User: The target is an ABM domain-containing protein from Bacteroidota, possibly a single domain of it.

Target sequence: MKTLHLLFFALFTVLLSCNSDSKENLVVFVKYKTQPNKNIDAVVALKTLIGEVEKEEHFKQIKMYIDPNDNSNILLYEEWEDESYYKNEHMKTEHLQKFIGESSTFLAGPPEISFWKLNTVYE

Starting minibinder, 86 residues: VSPKQAEIRALFRRAYAGDPDAVPEAVRRFPYEDQVRAINAVYSDTNAEIDRIGSSELKREQDEAITQLLWTVIWEGAKRKIELQQ

Computed backbone of the complex, before any changes:
């Protein structure tokens, strides 16, 4: 029994509802809070992670922002060409799971994650 | 559904509803593979309900919450491993 049984086990049940060729990229904001005096460790680890993430299919862009009033607050703006890939495949990558696992030594908690779509650009 | 899986699913339904103690409890009591399976089951159940309602905004909010739960499970598991080594 080839792929039908795998579909029943939900690898495809909900996560295949997205059309991967959507014209609009997925925007993800990820807000991290670091432990006291761990902001440099967090930035170094994030740069290492992003070095692997930018090799992934459907990766478009990541911008890293540091709160100018509190450097323990880090904001990532992420842009991905395929929403289904981000939600289903990106979360399973070794480099992301390794980062998450190591991050308990420099983050105060799990990040805040939100999904957005670009509506309009004003220039 | 085994009694173990039913118990883990109940924990992740609590987590999905905002209970901050539910993920740490699940991580302490059950292996990672069982946790992921339970999260997927909760996602499937809530997604079916959202499909009946027909709201794309609720679907997006659900996807955010599930992504957050997966992150939290891995993070809490790693934190616990470090605590047990001390």
């Amino acid at each position: 029994m080839k792929t039908l049984h795998l579909l029943f086990f939900a690898l495809f049940t909900v996560l295949l509802s997205c059309n991967s060729d959507s014209k609009e990229n997925l925007v993800v904001f990820v807000k991290y809070k670091t432990q006291p005096n761990k902001n440099i460790d967090a930035v170094v680890a994030l740069k290492t992670l992003i070095g692997e993430v930018e090799k992934e299919e459907h990766f478009k862009q990541i911008k890293m922002y540091i709160d100018p009033n509190d450097n323990s607050n880090i904001l990532l703006y992420e842009e991905w060409e395929d929403e289904s890939y981000y939600k289903n495949e990106h979360m399973k990558t070794e480099h992301l799971q390794k980062f998450i696992g190591e991050s308990s030594t420099f983050l105060a908690g799990p990040p805040e994650i939100s999904f957005w779509k670009l509506n309009t650009v004003y220039e | 559904v085994s009694p173990k899986q039913a118990e883990i699913r109940a924990l992740f339904r609590r987590a999905y509803a905002g209970d901050p103690d539910a993920v740490p409890e699940a991580v302490r009591r059950f292996p990672y593979e069982d946790q992921v399976r339970a999260i997927n089951a909760v996602y499937s159940d809530t997604n079916a309900e959202i499909d009946r309602i027909g709201s794309s905004e609720l679907k997006r909010e659900q996807d955010e919450a599930i992504t957050q739960l997966l992150w939290t499970v891995i993070w809490e598991g790693a934190k616990r491993k470090i605590e047990l080594q001390q």

Where does the binder sit?

Reply: Its fourth helix lies across a site made of the target's helical residues, including Met91 and Ile100, a loop from Leu107 to Pro111, and a strand carrying Ile113 and Phe115. All structures and effects on binding here come from predicting and scoring the complex, not from measurement. Each trial is compared with the parent, the best design so far.

User: What does Trp75→His do in the binder?

Reply: Trp75 rests against the target's Ser103, Ser104, Ala108, Gly109 and Pro110. With histidine the design ranks far lower, and the prediction cannot place the binder reliably. A smaller, more polar ring probably covers this patch poorly.

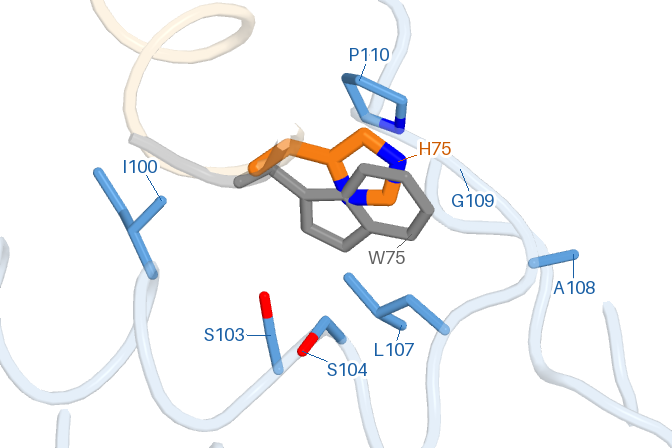
Trp75→His is laid onto the parent's pose near target Ser104 and Pro110, with the old side chain gray, the new one orange and target residues blue. Only one of the repeated predictions is pictured each time, with dashes for its possible hydrogen bonds; the text counts only contacts that most of the models share.

User: And Tyr43→Phe?

Reply: Tyr43, on the binder's third helix, has no consistent contact with the target. The change leaves the ranking about the same. Phenylalanine finds no steady partner either, so the hydroxyl seems dispensable here.

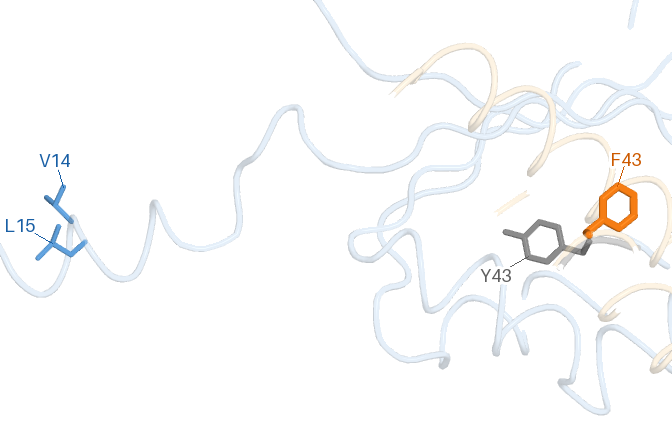
Tyr43→Phe is shown with target Val14 and Leu15.

User: What about Glu64→Gln/Trp75→Leu?

Reply: Glu64 lies against target Ser114 and Phe115 and hydrogen-bonds to the Phe115 backbone, while Trp75 covers the loop. The pair is strongly disfavored by the calculation. No dependable binding arrangement emerges. Leucine may be a poor substitute for a flat ring, though the two changes cannot be separated.

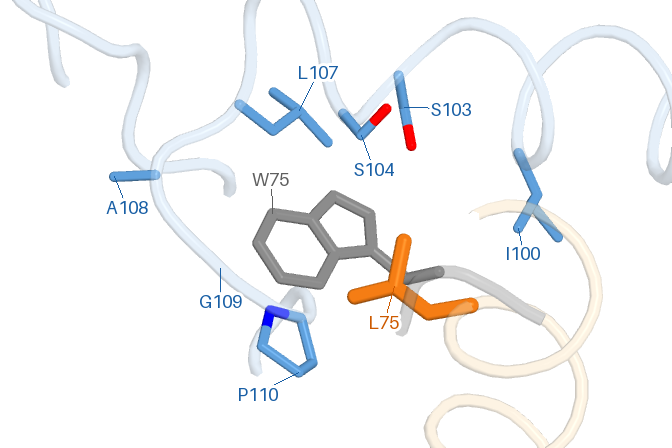
Trp75→Leu appears beside target Ser103, Ser104 and Pro110.

User: How does Gln68→Trp/Trp71→Met fare?

Reply: Gln68 hydrogen-bonds to the target backbone at Pro111 and Ile113. Trp71 sits in a hydrophobic pocket of target Tyr32, Phe99, Ile100, Leu107, Pro110, Pro111 and Ile113. This trial is expected to reduce affinity. The binder shifts, Trp68 only grazes Pro111, and Met71 reaches just Met91, Ile100 and Pro111. Lost hydrogen bonds and a less filled pocket may both contribute.

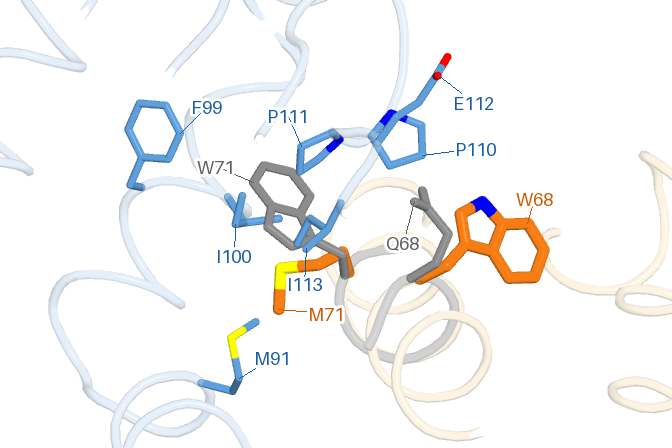
Gln68→Trp/Trp71→Met is drawn among target Met91, Ile100, Pro111 and Ile113.

User: What happens with Trp75→Thr?

Reply: This replaces the ring spanning target Ser103, Ser104 and the loop. The variant is far inferior by the score, and its placement is uncertain. A short, branched side chain probably cannot bridge that surface.

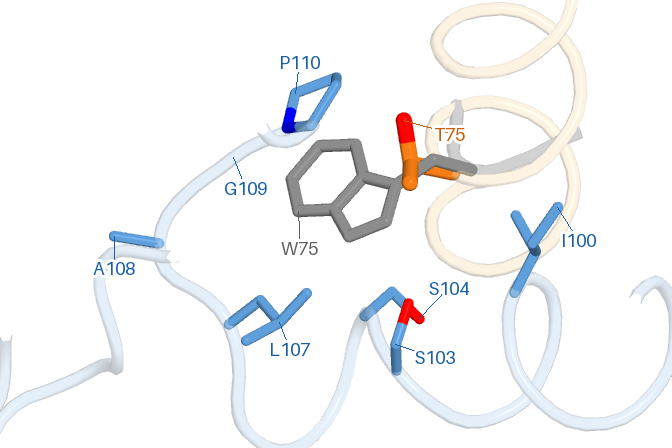
Trp75→Thr is laid onto the parent's pose near target Ser104, Gly109 and Pro110.

User: And Glu64→Phe/Ile74→Ala?

Reply: Glu64 bonds to the target's Phe115 backbone, and Ile74 leans on target Gln97 and Ile100. Together the changes are expected to hurt greatly. Phe64 touches Ile113 and Ser114 but cannot make the hydrogen bond, Ala74 retains only Ile100, and binder Arg60 loses Phe115. The grip likely loosens on both the strand and the helical side of the site.

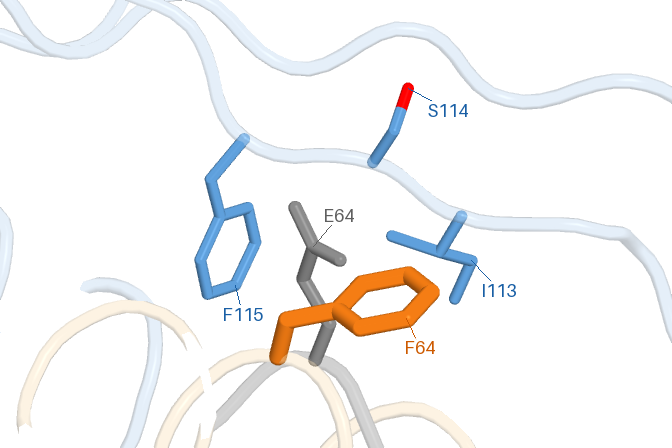
Glu64→Phe is shown against target Ile113, Ser114 and Phe115.

User: What does Ile82→Phe do?

Reply: Ile82, near the binder's C-terminus, only brushes target Ser104 and Thr105. The variant ranks lower. Phe82 settles against Thr105, while binder Trp71 loses touch with target Leu107. These small differences do not clearly explain the drop.

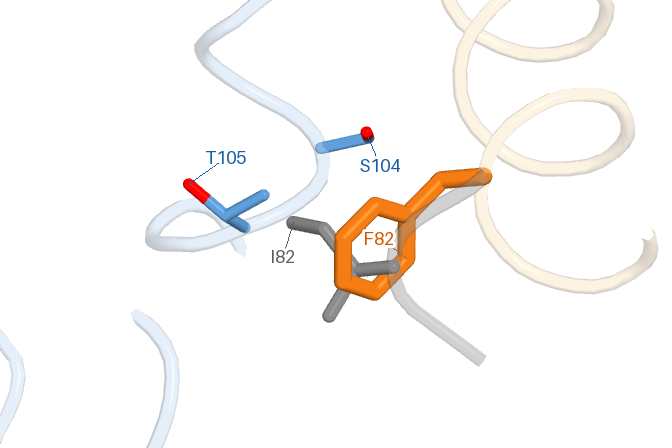
Ile82→Phe appears next to target Ser104 and Thr105.

User: How about Tyr43→Leu/Trp75→Tyr?

Reply: Tyr43 has no steady partner, and Trp75 lies over the target's serines and loop. The design ranks about level with the parent, which stays. Leu43 makes no lasting contact. Tyr75 meets target Ser104, Gly109 and Pro110 and hydrogen-bonds to the backbone of Leu107 and Gly109, suggesting that another large aromatic side chain can stand in for tryptophan.

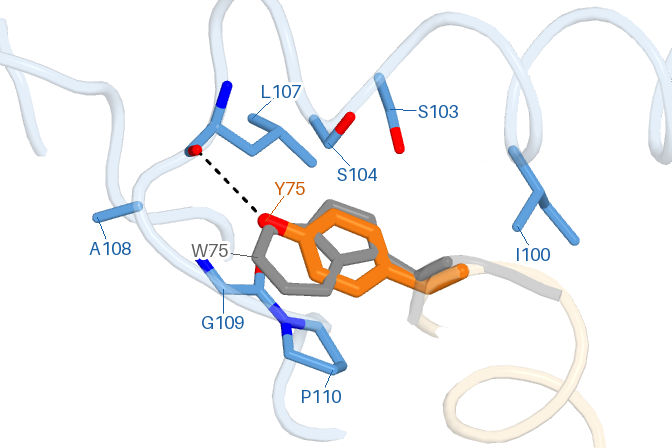
Trp75→Tyr is drawn with target Ser104, Leu107, Gly109 and Pro110.

User: What comes of Glu64→Leu/Lys79→Tyr?

Reply: Glu64 holds the target's Phe115 backbone, while Lys79 skims target Ser104. The calculation disfavors this pair. Leu64 lies along the strand without the hydrogen bond, and Tyr79 rests on Ser104. The binder's third helix gains bonds to target Lys87 and Gln97, but its Thr67 loses Ile113 and its Trp71 loses Leu107 and Pro110. The central losses may outweigh the gains.

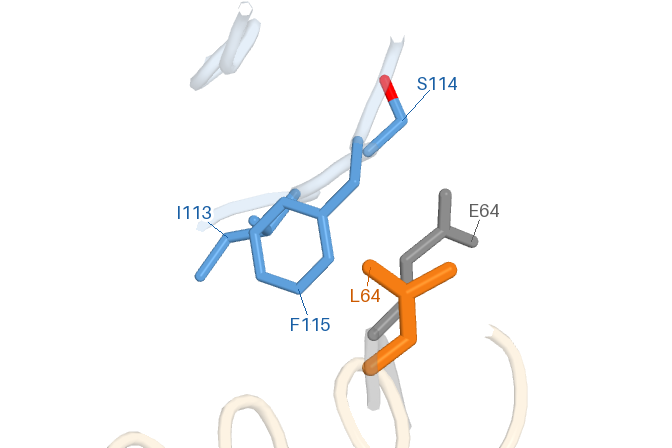
Glu64→Leu is shown beside target Ile113, Ser114 and Phe115.

User: And Glu64→Tyr/Trp71→Phe?

Reply: Glu64 bonds to the target strand, and Trp71 fills the hydrophobic pocket. Changing both is expected to reduce affinity sharply. Tyr64 touches target Ile113 and Ser114 without the backbone bond. Phe71 meets Met91, Ile100, Pro111 and Ile113 but misses Tyr32, Phe99, Leu107 and Pro110, and binder Arg60 comes off Phe115. Either change could be responsible.

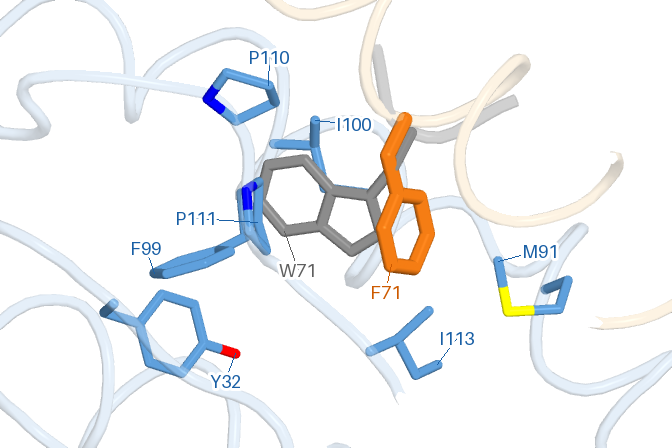
Trp71→Phe is drawn among target Tyr32, Met91, Phe99, Ile100 and Ile113.

User: What about Lys79→Arg?

Reply: Lys79 makes only glancing contact with target Ser104. The score is essentially unchanged, so lysine stays. Arginine lies more fully against Ser104, but this peripheral contact appears to add little.

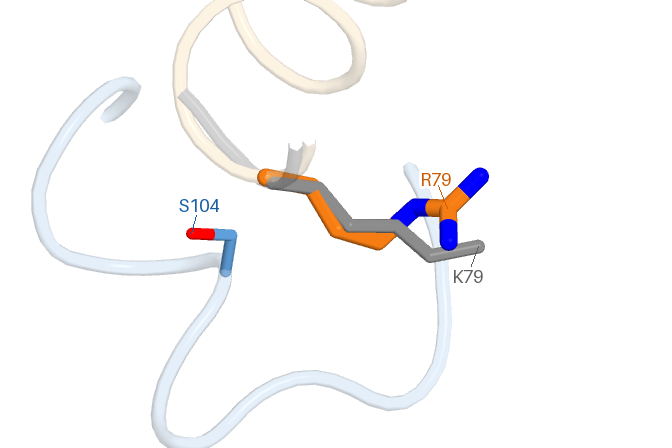
Lys79→Arg appears beside target Ser104.

User: How does Gln68→Met do?

Reply: The glutamine amide bonds to the backbone of target Pro111 and Ile113. Methionine is neither favored nor disfavored, and is not adopted. It nestles against the same residues, so nonpolar contact may make up for the lost bonds. Binder Trp71 again loses target Leu107, apparently at little cost.

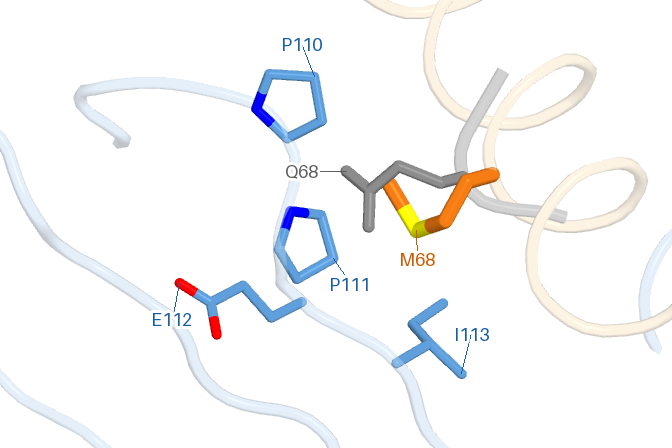
Gln68→Met is shown with target Pro110 through Ile113.

User: What happens with Trp75→Phe?

Reply: Trp75 covers target Ser103, Ser104, Ala108, Gly109 and Pro110. With phenylalanine the design ranks higher and becomes the parent. Phe75 keeps all those partners but Ala108, the binder shifts, and its Lys79 settles onto Ser104. A compact, nonpolar aromatic ring may seat better here, although the contacts alone do not show why it surpasses tryptophan or tyrosine.

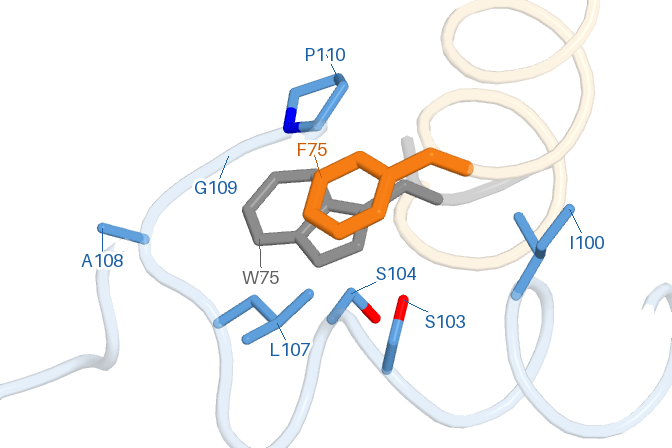
Trp75→Phe is drawn against target Ser103, Ser104, Gly109 and Pro110.

User: And Thr72→Tyr on this parent?

Reply: Thr72 touches target Pro110. The tyrosine variant is inferior by the score. Pro110 remains its partner while the binder moves, so the added bulk may disturb the fit without reaching anything new.

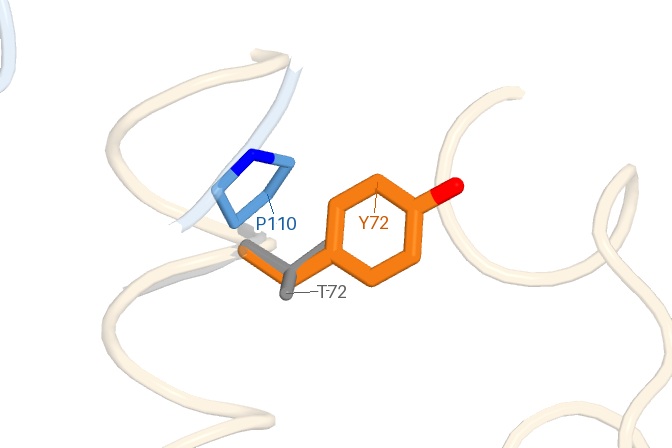
Thr72→Tyr appears next to target Pro110.

User: What does Asp63→His/Glu64→Asp do?

Reply: Asp63 touches target Phe115 and forms a salt bridge with Lys87, but sits near the target's similarly charged Glu83. Glu64 bonds to the Phe115 backbone. The pair ranks about the same and is not kept. His63 still touches Lys87 and Phe115, and Asp64 preserves the backbone bond. The binder shifts, gaining third-helix contacts while Trp71 loses part of its pocket, so the effects may cancel.

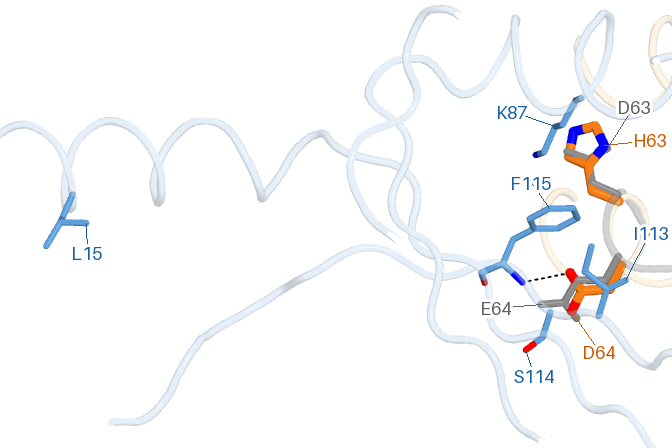
Asp63→His/Glu64→Asp is shown with target Lys87, Ser114 and Phe115.

User: How about Ile82→Ser?

Reply: In this parent, Ile82 lightly brushes target Gly101, Ser104 and Thr105. Serine is expected neither to help nor to hurt, and the parent stands. Ser82 has no persistent contact, which suggests that the isoleucine contributes little.

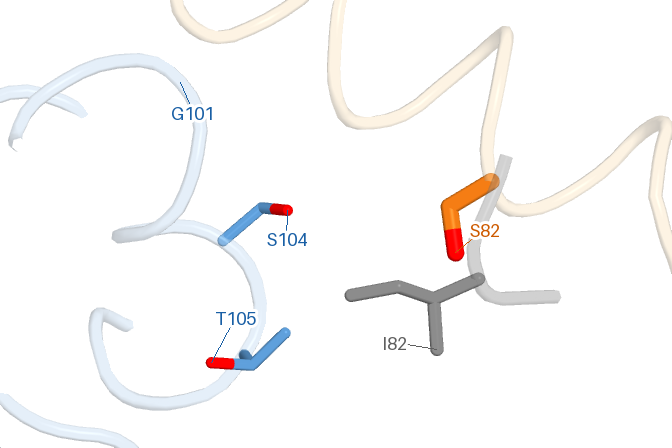
Ile82→Ser is drawn near target Gly101, Ser104 and Thr105.

User: What comes of Ile74→Tyr/Phe75→Ser?

Reply: Ile74 now rests on target Ile100, and Phe75 covers the serines and loop. This trial ranks lower. Tyr74 keeps Ile100 and hydrogen-bonds to target Gln97, but Ser75 scarcely reaches Ile100 and Ser103. As the binder shifts, its Tyr43 gains target Lys87 and Met91, while Arg60, Gln68 and Thr72 lose contacts along the strand and loop. Losing the ring is a plausible cause, though it is not isolated.

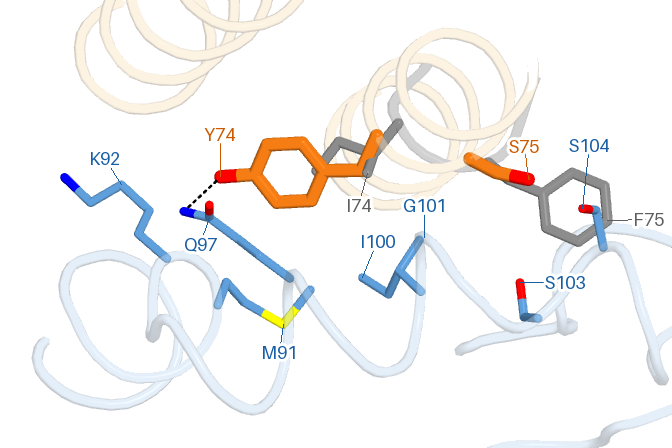
Ile74→Tyr/Phe75→Ser appears with target Gln97, Ile100 and Ser103.

User: And Tyr43→Leu/Asp63→Ser?

Reply: In this parent, Tyr43 touches target Leu15. Asp63 pairs with target Lys87 and touches Phe115, close to the negative Glu83. The combination is strongly favored by the calculation and becomes the parent. Ser63 hydrogen-bonds to Lys87 and keeps Phe115. The binder shifts, bringing its Leu43 and Asn40 against target Lys92, while its Ser44 bonds to Lys92 and Asn40 to Gln97.

Serine may relieve charge repulsion, and leucine may let the third helix settle against the nonpolar stretch of the lysine side chain. Neither earns the credit alone, since Leu43 appeared earlier only alongside Tyr75, with no net effect.

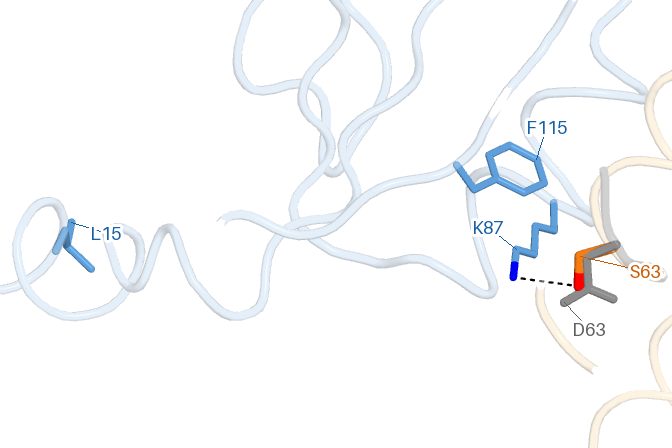
Asp63→Ser is shown with target Leu15, Lys87 and Phe115.

User: Which design is best overall?

Reply: The one carrying Tyr43→Leu/Asp63→Ser/Trp75→Phe. It ranks far higher than the start, and its interface is predicted with confidence.

Final sequence: VSPKQAEIRALFRRAYAGDPDAVPEAVRRFPYEDQVRAINAVLSDTNAEIDRIGSSELKREQSEAITQLLWTVIFEGAKRKIELQQ

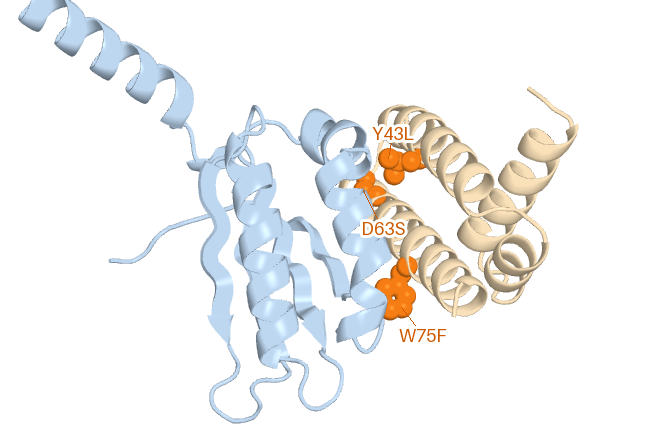
The whole final complex shows the target in pale blue and the binder in pale orange, with Leu43, Ser63 and Phe75 as orange spheres.

User: What does this target want from a binder?

Reply: The predictions favor a helix with two aromatic anchors. Binder Trp71 fills the pocket around target Tyr32, Phe99, Ile100 and Ile113, and both paired changes that shrink it rank lower. Position 75 covers target Ser104, Gly109 and Pro110, where phenylalanine does best and tryptophan or tyrosine appears workable.

Along the target strand, they favor an acidic side chain at binder position 64 that bonds to the Phe115 backbone, although that position is never changed alone. Binder Arg60 and Thr67 also lie against Phe115, position 68 accepts glutamine or methionine, and Ile74 supports the other side at target Gln97 and Ile100. Small, neutral Ser63 together with Leu43 is favored, with the third helix engaging target Lys87, Asn88, Lys92 and Gln97.

The predictions argue against histidine or nonaromatic residues at binder position 75, hydrophobic or aromatic replacements at 64, and bulky rings at 72 or 82. Arginine at 79 and serine at 82 are tolerated but bring no expected gain in affinity.